# Reading a minibinder's interface with KdsC, swap by swap

The target is the bacterial enzyme KdsC (3-deoxy-D-manno-octulosonate 8-phosphate phosphatase): MAAIARALRSRAAKVRLLILDVDGVMTDGRLYYGSRGEALKVFHVHDGHGIKQLLSAGIDVAIVSGRRSAAVTRRARELGIKSVRQGVDDKLAVVTALAQRRRLNLAQCACLGDDSPDVAVMRAVGLAAAVADAHGDALAAAHFVTDRRGGQGAVRELCDVLLALRTDPARRR

The starting design is a 66-residue minibinder: MSEDYLKNGGWPSKRETLKEFKKQFPDADKEAEAEFSLSFWVFFRETKGRVSLEDFFKFFREYLKQ

A model of the two together, with the target as the first chain:
């Protein structure tokens, strides 16, 4: 058990890029439809603060989503998230490219997912997290599961863990 | 086995476990709390729920001493 706990701490400490899904992670997974399609998304302010804290600490954040939404584009801009990829079929290919552009390997990435489309990324990154209400496929692939649900502070919870354990030469003792 | 295996067999909720953690480790800093949060999920998955929450706290108390 001690070796597993040390390995988890080491995985978290290496993270330099957090990959976020939107629906079911930054939101509660509900889609709000009107007669013209999806009308809005509901985000949580605690998640926004956590993302800003990561960015300020030098841990980057990217959004990778299978859906397209102007609300996501606007929310990302407000938070200072520079890399937003929407309408993605192959999430792992996109995440790999995002890491490569930053000269990071996937061991330096974390992700927060909620469902089967996230599993390939979750198995490839250094730290895979799932929200509390994730589908069983995502739960099975996770190193860490948040106490908070998607859209209810799960992103903030992961941000707090990454901030607390981030690599610092003075903390290696 | 379904995704509910993590909630069955007497496994406590993560919320209840975190409350108990704060009682047993009142002086824990943010780093120790983060390590607890990371370790909790893997502990129950790797043991398939065969050990108690009390056994996890005994483990984690010794772990923090190192």
């Amino acid at each position: 058990m001690a070796a597993i706990a040390r390995a988890l701490r080491s995985r978290a400490a290496k993270v330099r890029l957090l990959i976020l899904d939107v629906d079911g992670v930054m939101t509660d997974g509900r889609l709000y439809y009107g007669s013209r399609g999806e009308a809005l998304k509901v985000f949580h302010v605690h998640d926004g603060h956590g993302i800003k804290q990561l960015l300020s600490a030098g841990i980057d954040v990217a959004i990778v989503s299978g859906r397209r939404s102007a609300a996501v584009t606007r929310r990302a801009r407000e938070l200072g998230i520079k890399s937003v990829r929407q309408g993605v079929d192959d999430k792992l290919a996109v995440v790999t490219a995002l890491a490569q552009r930053r000269r990071l390997n996937l061991a330096q990435c974390a992700c927060l997912g909620d469902d089967s489309p996230d599993v390939a990324v979750m198995r490839a990154v250094g730290l895979a997290a799932a929200v509390a209400d994730a589908h069983g496929d995502a739960l099975a692939a996770a190193h860490f599961v948040t106490d908070r649900r998607g859209g209810q502070g799960a992103v903030r919870e992961l941000c707090d863990v990454l901030l607390a354990l981030r690599t610092d030469p003075a903390r290696r003792r | 086995m379904s995704e509910d295996y993590l909630k069955n067999g007497g496994w406590p909720s993560k919320r209840e476990t975190l409350k108990e953690f704060k009682k047993q480790f009142p002086d824990a800093d943010k780093e120790a709390e983060a390590e607890f949060s990371l370790s909790f999920w893997v502990f129950f998955r790797e043991t398939k729920g065969r050990v108690s929450l009390e056994d996890f706290f005994k483990f984690f108390r010794e772990y923090l001493k190192q």

The site combines the target's N-terminal stretch (M1 to R9), a loop (H143 to R148) and a helix bearing V161 and L165. The binder lays its third helix across it, flanked by the second and fourth. All structures here, and all verdicts on binding, are computed rather than measured.

Each candidate is built on the current lead, initially the starting design, and swaps always name binder residues.

## K14I/E31S

Does K14I/E31S improve predicted binding?

Result: No; it is neither better nor worse. I14 keeps the lysine's contact with target D147, while the backbone hydrogen bond shifts from target V145 to D147. S31 gives up salt bridges to target R9 and R171, which suggests they are dispensable.

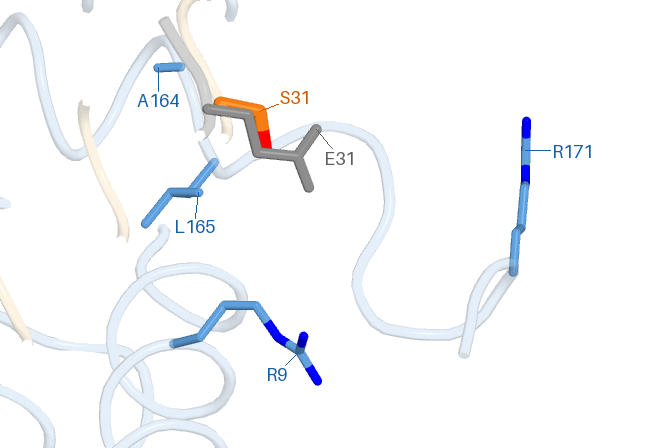
E31S near R9, A164, L165 and R171, with the old side chain gray, the new one orange and target residues blue. Throughout, dashed lines are the polar contacts of just the one model drawn; the text goes by what most predictions agree on, which may be fewer bonds.

## A34G/Y63R

Is predicted binding lower or higher after A34G/Y63R?

Result: Much lower, with no reliable pose. A34 sits against target V161 and L165, and Y63 against A2, A5 and R6. Glycine removes a methyl group and can loosen a helix, while arginine brings positive charge toward R6. Either could be responsible.

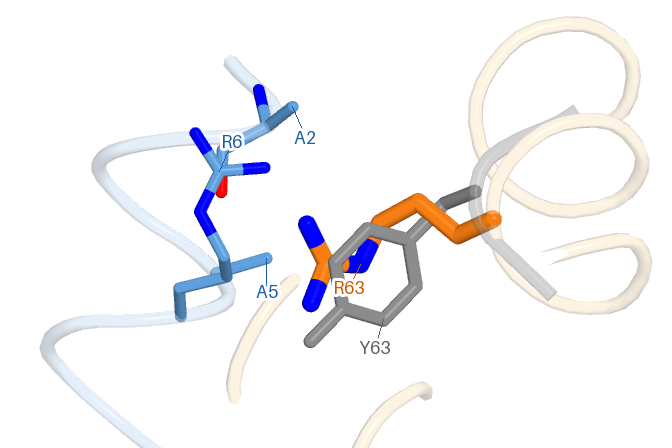
Y63R, overlaid on the earlier design's pose, near target A2, A5 and R6.

## F43L

Is the F43L version predicted to bind better than the current lead?

Result: No, they're on par. Leucine keeps the contact with target M1 and adds I4, so the aromatic ring seems optional.

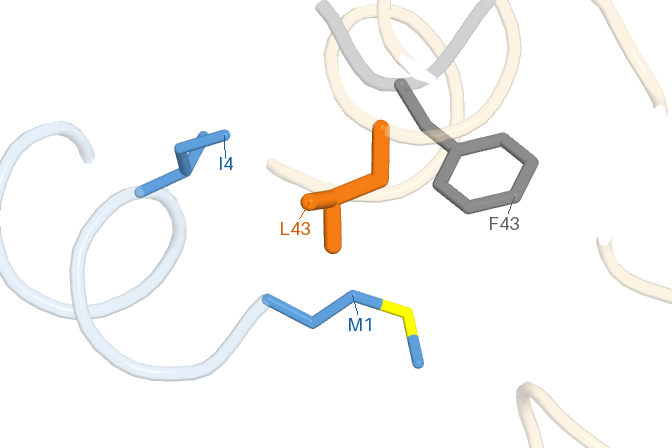
F43L beside target M1 and I4.

## A32L/S39N

Does A32L/S39N improve modelled binding?

Result: Yes, and it becomes the current lead. Position 32 has no lasting target contact either way, and N39 only grazes target A5, where serine grazed A5 and L8. Elsewhere, binder L38 gains target R9, V42 gains A5, and Y63 makes a backbone hydrogen bond to R6. Binder R15 also eases away from the like-charged R148. The pair may help indirectly, by reseating the binder.

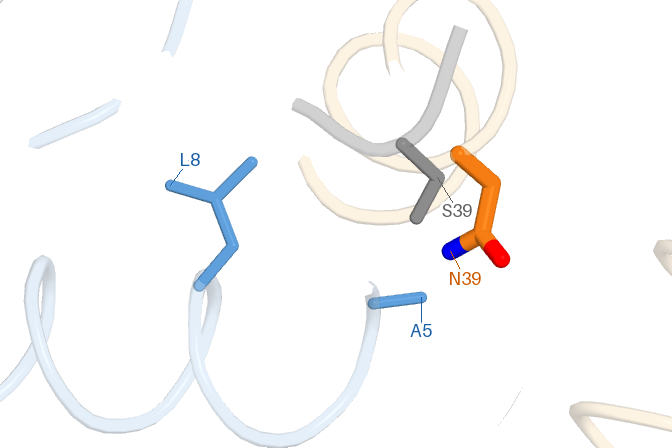
S39N beside target A5 and L8.

## V42A/E46Q

Is predicted binding lower or higher after V42A/E46Q?

Result: Lower. Valine nestles against target I4 and A5, whereas alanine only brushes I4 and L8. Q46 still meets M1 and I4, but binder Y63 loses its hold on R6. Reduced hydrophobic packing is a plausible cause, though the swaps aren't separated.

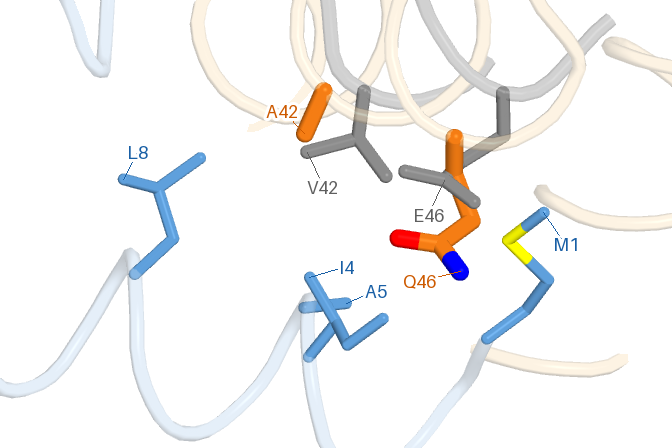
V42A/E46Q with target M1, I4, A5 and L8.

## W41R/R45I

Should the W41R/R45I version bind better than the current lead?

Result: No, it is predicted to be poorer. R41 still lies on target F144 and V145, but puts a charge on that greasy patch. Isoleucine cannot replace R45's hydrogen bond to the backbone of target A142. Both changes may contribute.

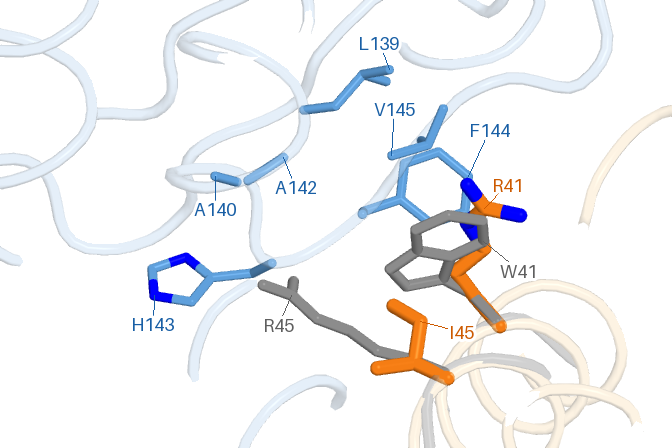
W41R/R45I near target A142, H143, F144 and V145.

## Y5F/K30E

Does Y5F/K30E improve predicted binding?

Result: No; it stays about level. Position 5, in the first helix, has no regular contact with the target, and position 30 only skims target A164 with either charge.

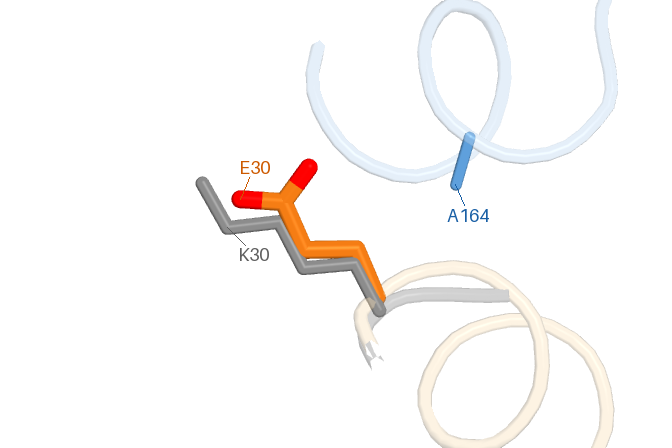
K30E near target A164.

## Q66E

Is computed binding lower or higher after Q66E?

Result: Essentially the same. The binder's last residue trades a hydrogen bond and packing with target R6 for a salt bridge. At a chain end, the two may be worth about the same.

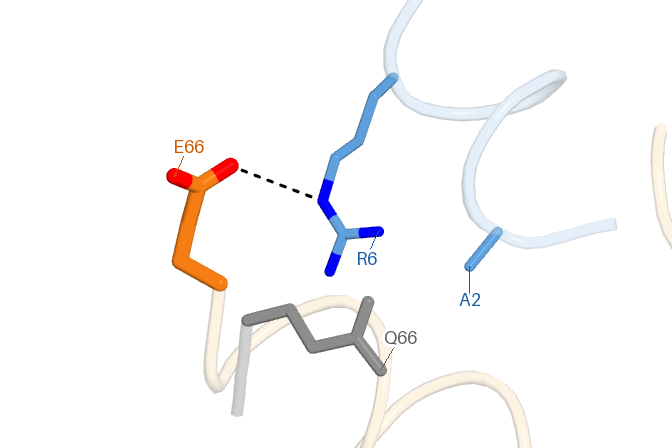
Q66E near target A2 and R6.

## E35Y

Is the E35Y version predicted to bind better than the current lead?

Result: No, it is far poorer and has no dependable pose. E35 lies against target R9 and forms a salt bridge with it. Tyrosine removes the charge and adds bulk, probably spoiling that pairing.

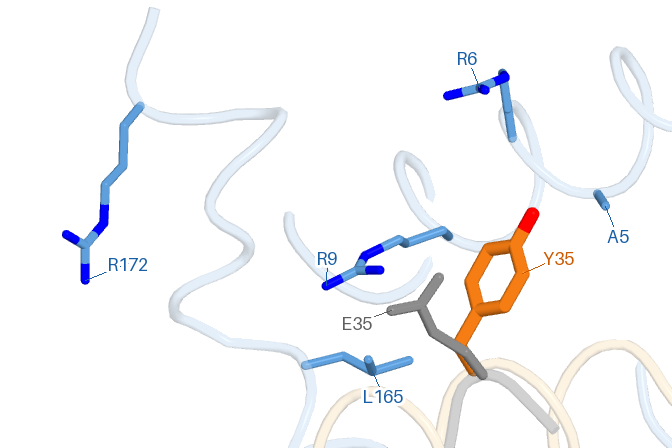
E35Y among target A5, R6, R9 and L165.

## A34Q

Does A34Q improve modelled binding?

Result: No, it is a large regression, and the binder cannot be placed with confidence. Alanine fits against target V161 and L165, where a longer, polar glutamine likely has no room.

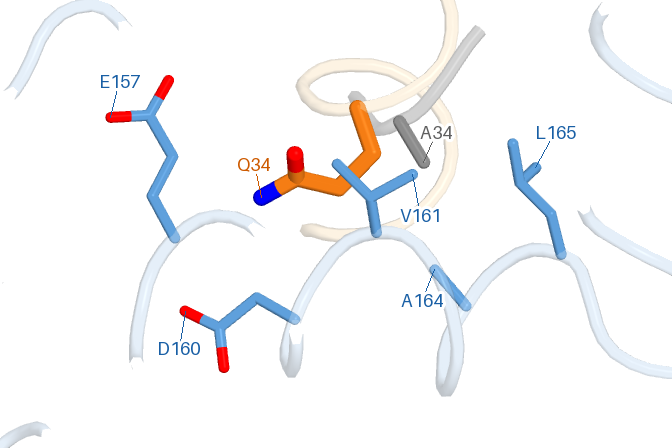
A34Q facing target V161, A164 and L165.

## R45Y/E46I

Is predicted binding lower or higher after R45Y/E46I?

Result: Much lower, with no trustworthy pose. In the lead, R45 hydrogen-bonds to the backbone of target A142, and E46 rests on M1 and I4. Both charged residues become more hydrophobic at once, so the blame can't be assigned.

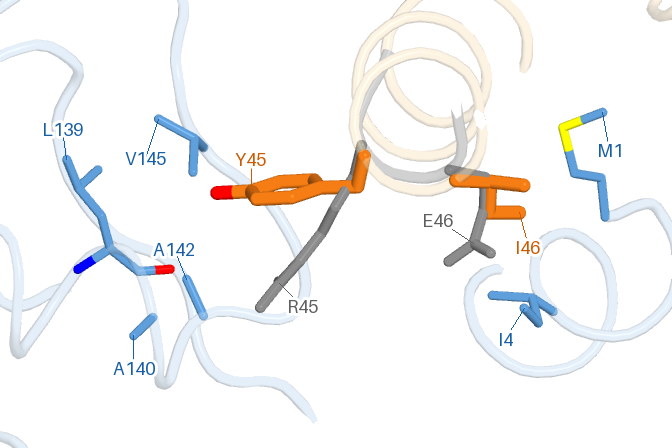
R45Y/E46I, overlaid on the earlier design's pose, near target M1, I4 and A142.

## E62Q

Should the E62Q version bind better than the current lead?

Result: No, they're predicted to be on par. Neither residue keeps contact with the target, so this fourth-helix charge appears unimportant.

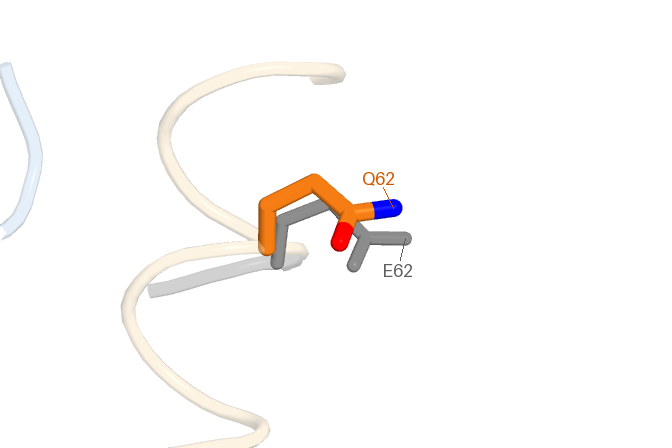
E62Q, with no target residue close enough to draw.

## Y63S

Does Y63S improve predicted binding?

Result: No, it is a regression. Tyrosine covers target A5 and R6, with a backbone hydrogen bond to R6. Serine loses these and scarcely reaches A2, suggesting that the ring's broad surface matters.

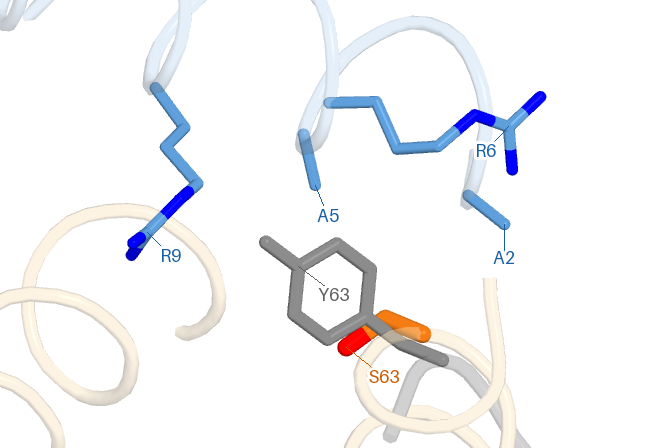
Y63S near target A2, A5, R6 and R9.

## E46Q/L64A

Is modelled binding lower or higher after E46Q/L64A?

Result: Lower. Q46 only grazes target M1 and I4, which glutamate lies against, and binder V42 slips from I4 and A5 toward L8. Position 64 has no steady target contact, though shrinking it could disturb the binder's own packing. Either swap may be at fault.

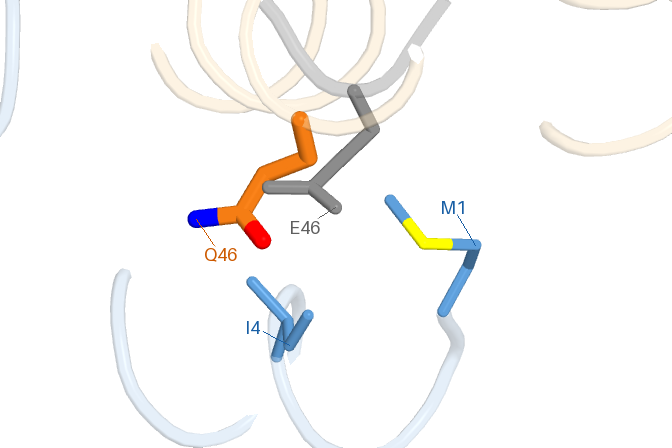
E46Q beside target M1 and I4.

## L64N

Is the L64N version predicted to bind better than the current lead?

Result: No, it's poorer. Neither residue holds the target, yet contacts vanish between binder L38 and target R9, V42 and A5, and Y63 and R6. Leucine may brace the fold that presents these residues.

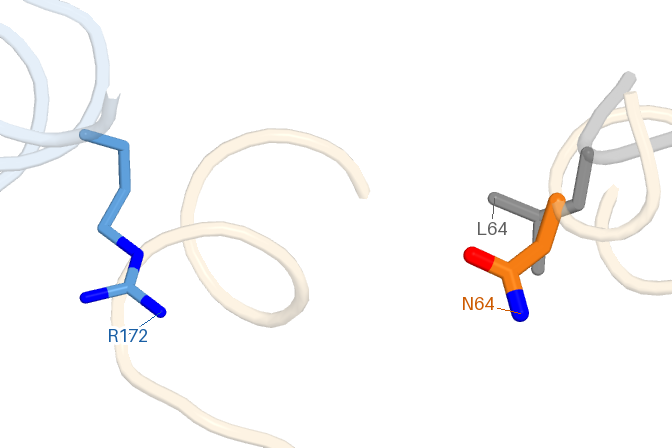
L64N with target R172.

## D55E

Does D55E improve computed binding?

Result: Yes, and it becomes the current lead. Neither residue has a lasting target contact, so the interface doesn't explain the gain. Glutamate generally suits helices better than aspartate, which might steady the fourth helix.

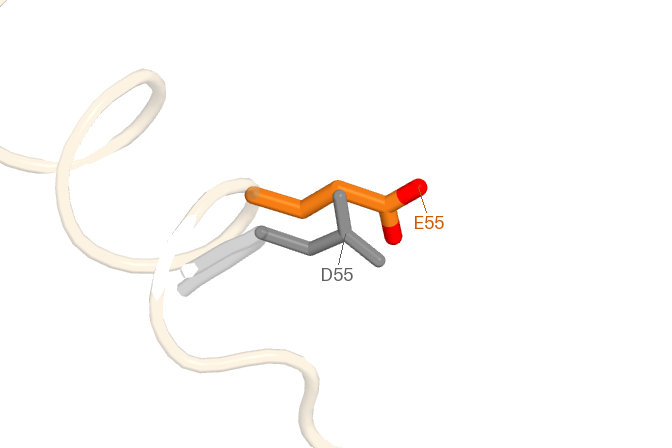
D55E, with no target residue close enough to draw.

## F44K

Is predicted binding lower or higher after F44K?

Result: Higher, so this swap is kept too. Phenylalanine has no steady target contact, while lysine just reaches target D147, and binder E46 loses I4. Charge attraction to D147 may help, but so light a touch is thin evidence.

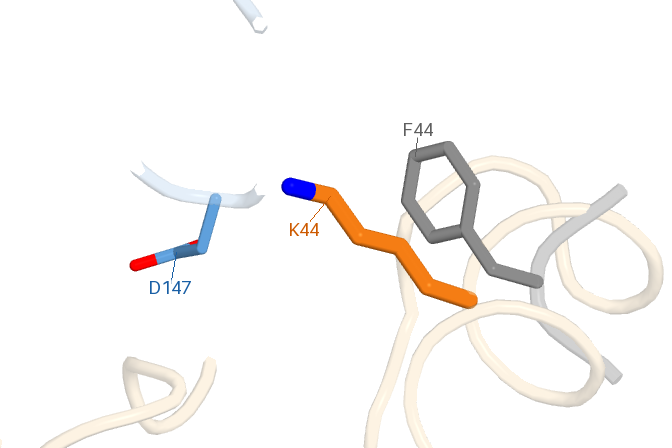
F44K near target D147.

## The final design

The best design carries A32L/S39N/F44K/D55E: MSEDYLKNGGWPSKRETLKEFKKQFPDADKELEAEFSLNFWVFKRETKGRVSLEEFFKFFREYLKQ

It is predicted to bind far better than the start, with a confidently modelled interface.

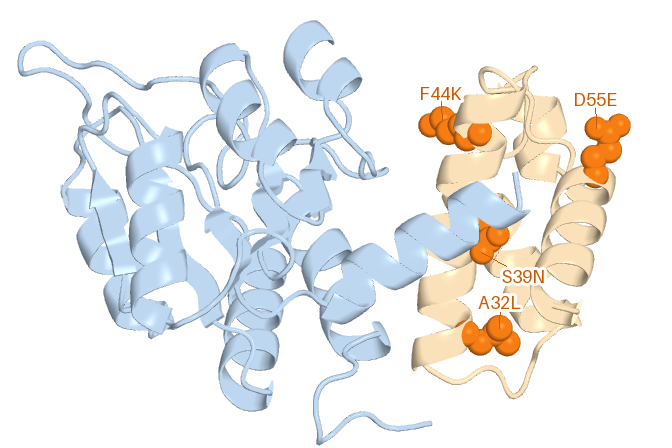
The final complex, with the target pale blue, the binder pale orange and the changed side chains as orange spheres.

## What KdsC wants from a binder

The predictions favor a hydrophobic face on the binder's third helix: a small A34 against target L165, L38 on L8, F144 and V161, W41 on F144 and V145, and V42 on M1, I4 and A5. Position 43 accepts phenylalanine or leucine against M1. From the fourth helix, F59 covers target M1 and A2, and the large Y63 covers A5 and R6. The clearest charge preference is binder E35, paired with target R9.

Away from the main contacts, the predictions favor L32 with N39, along with K44, E55 and L64. They argue against glutamine at 34, tyrosine at 35, serine at 63 and asparagine at 64. W41, V42, R45 and E46 are safest left alone, although each was changed only in paired swaps.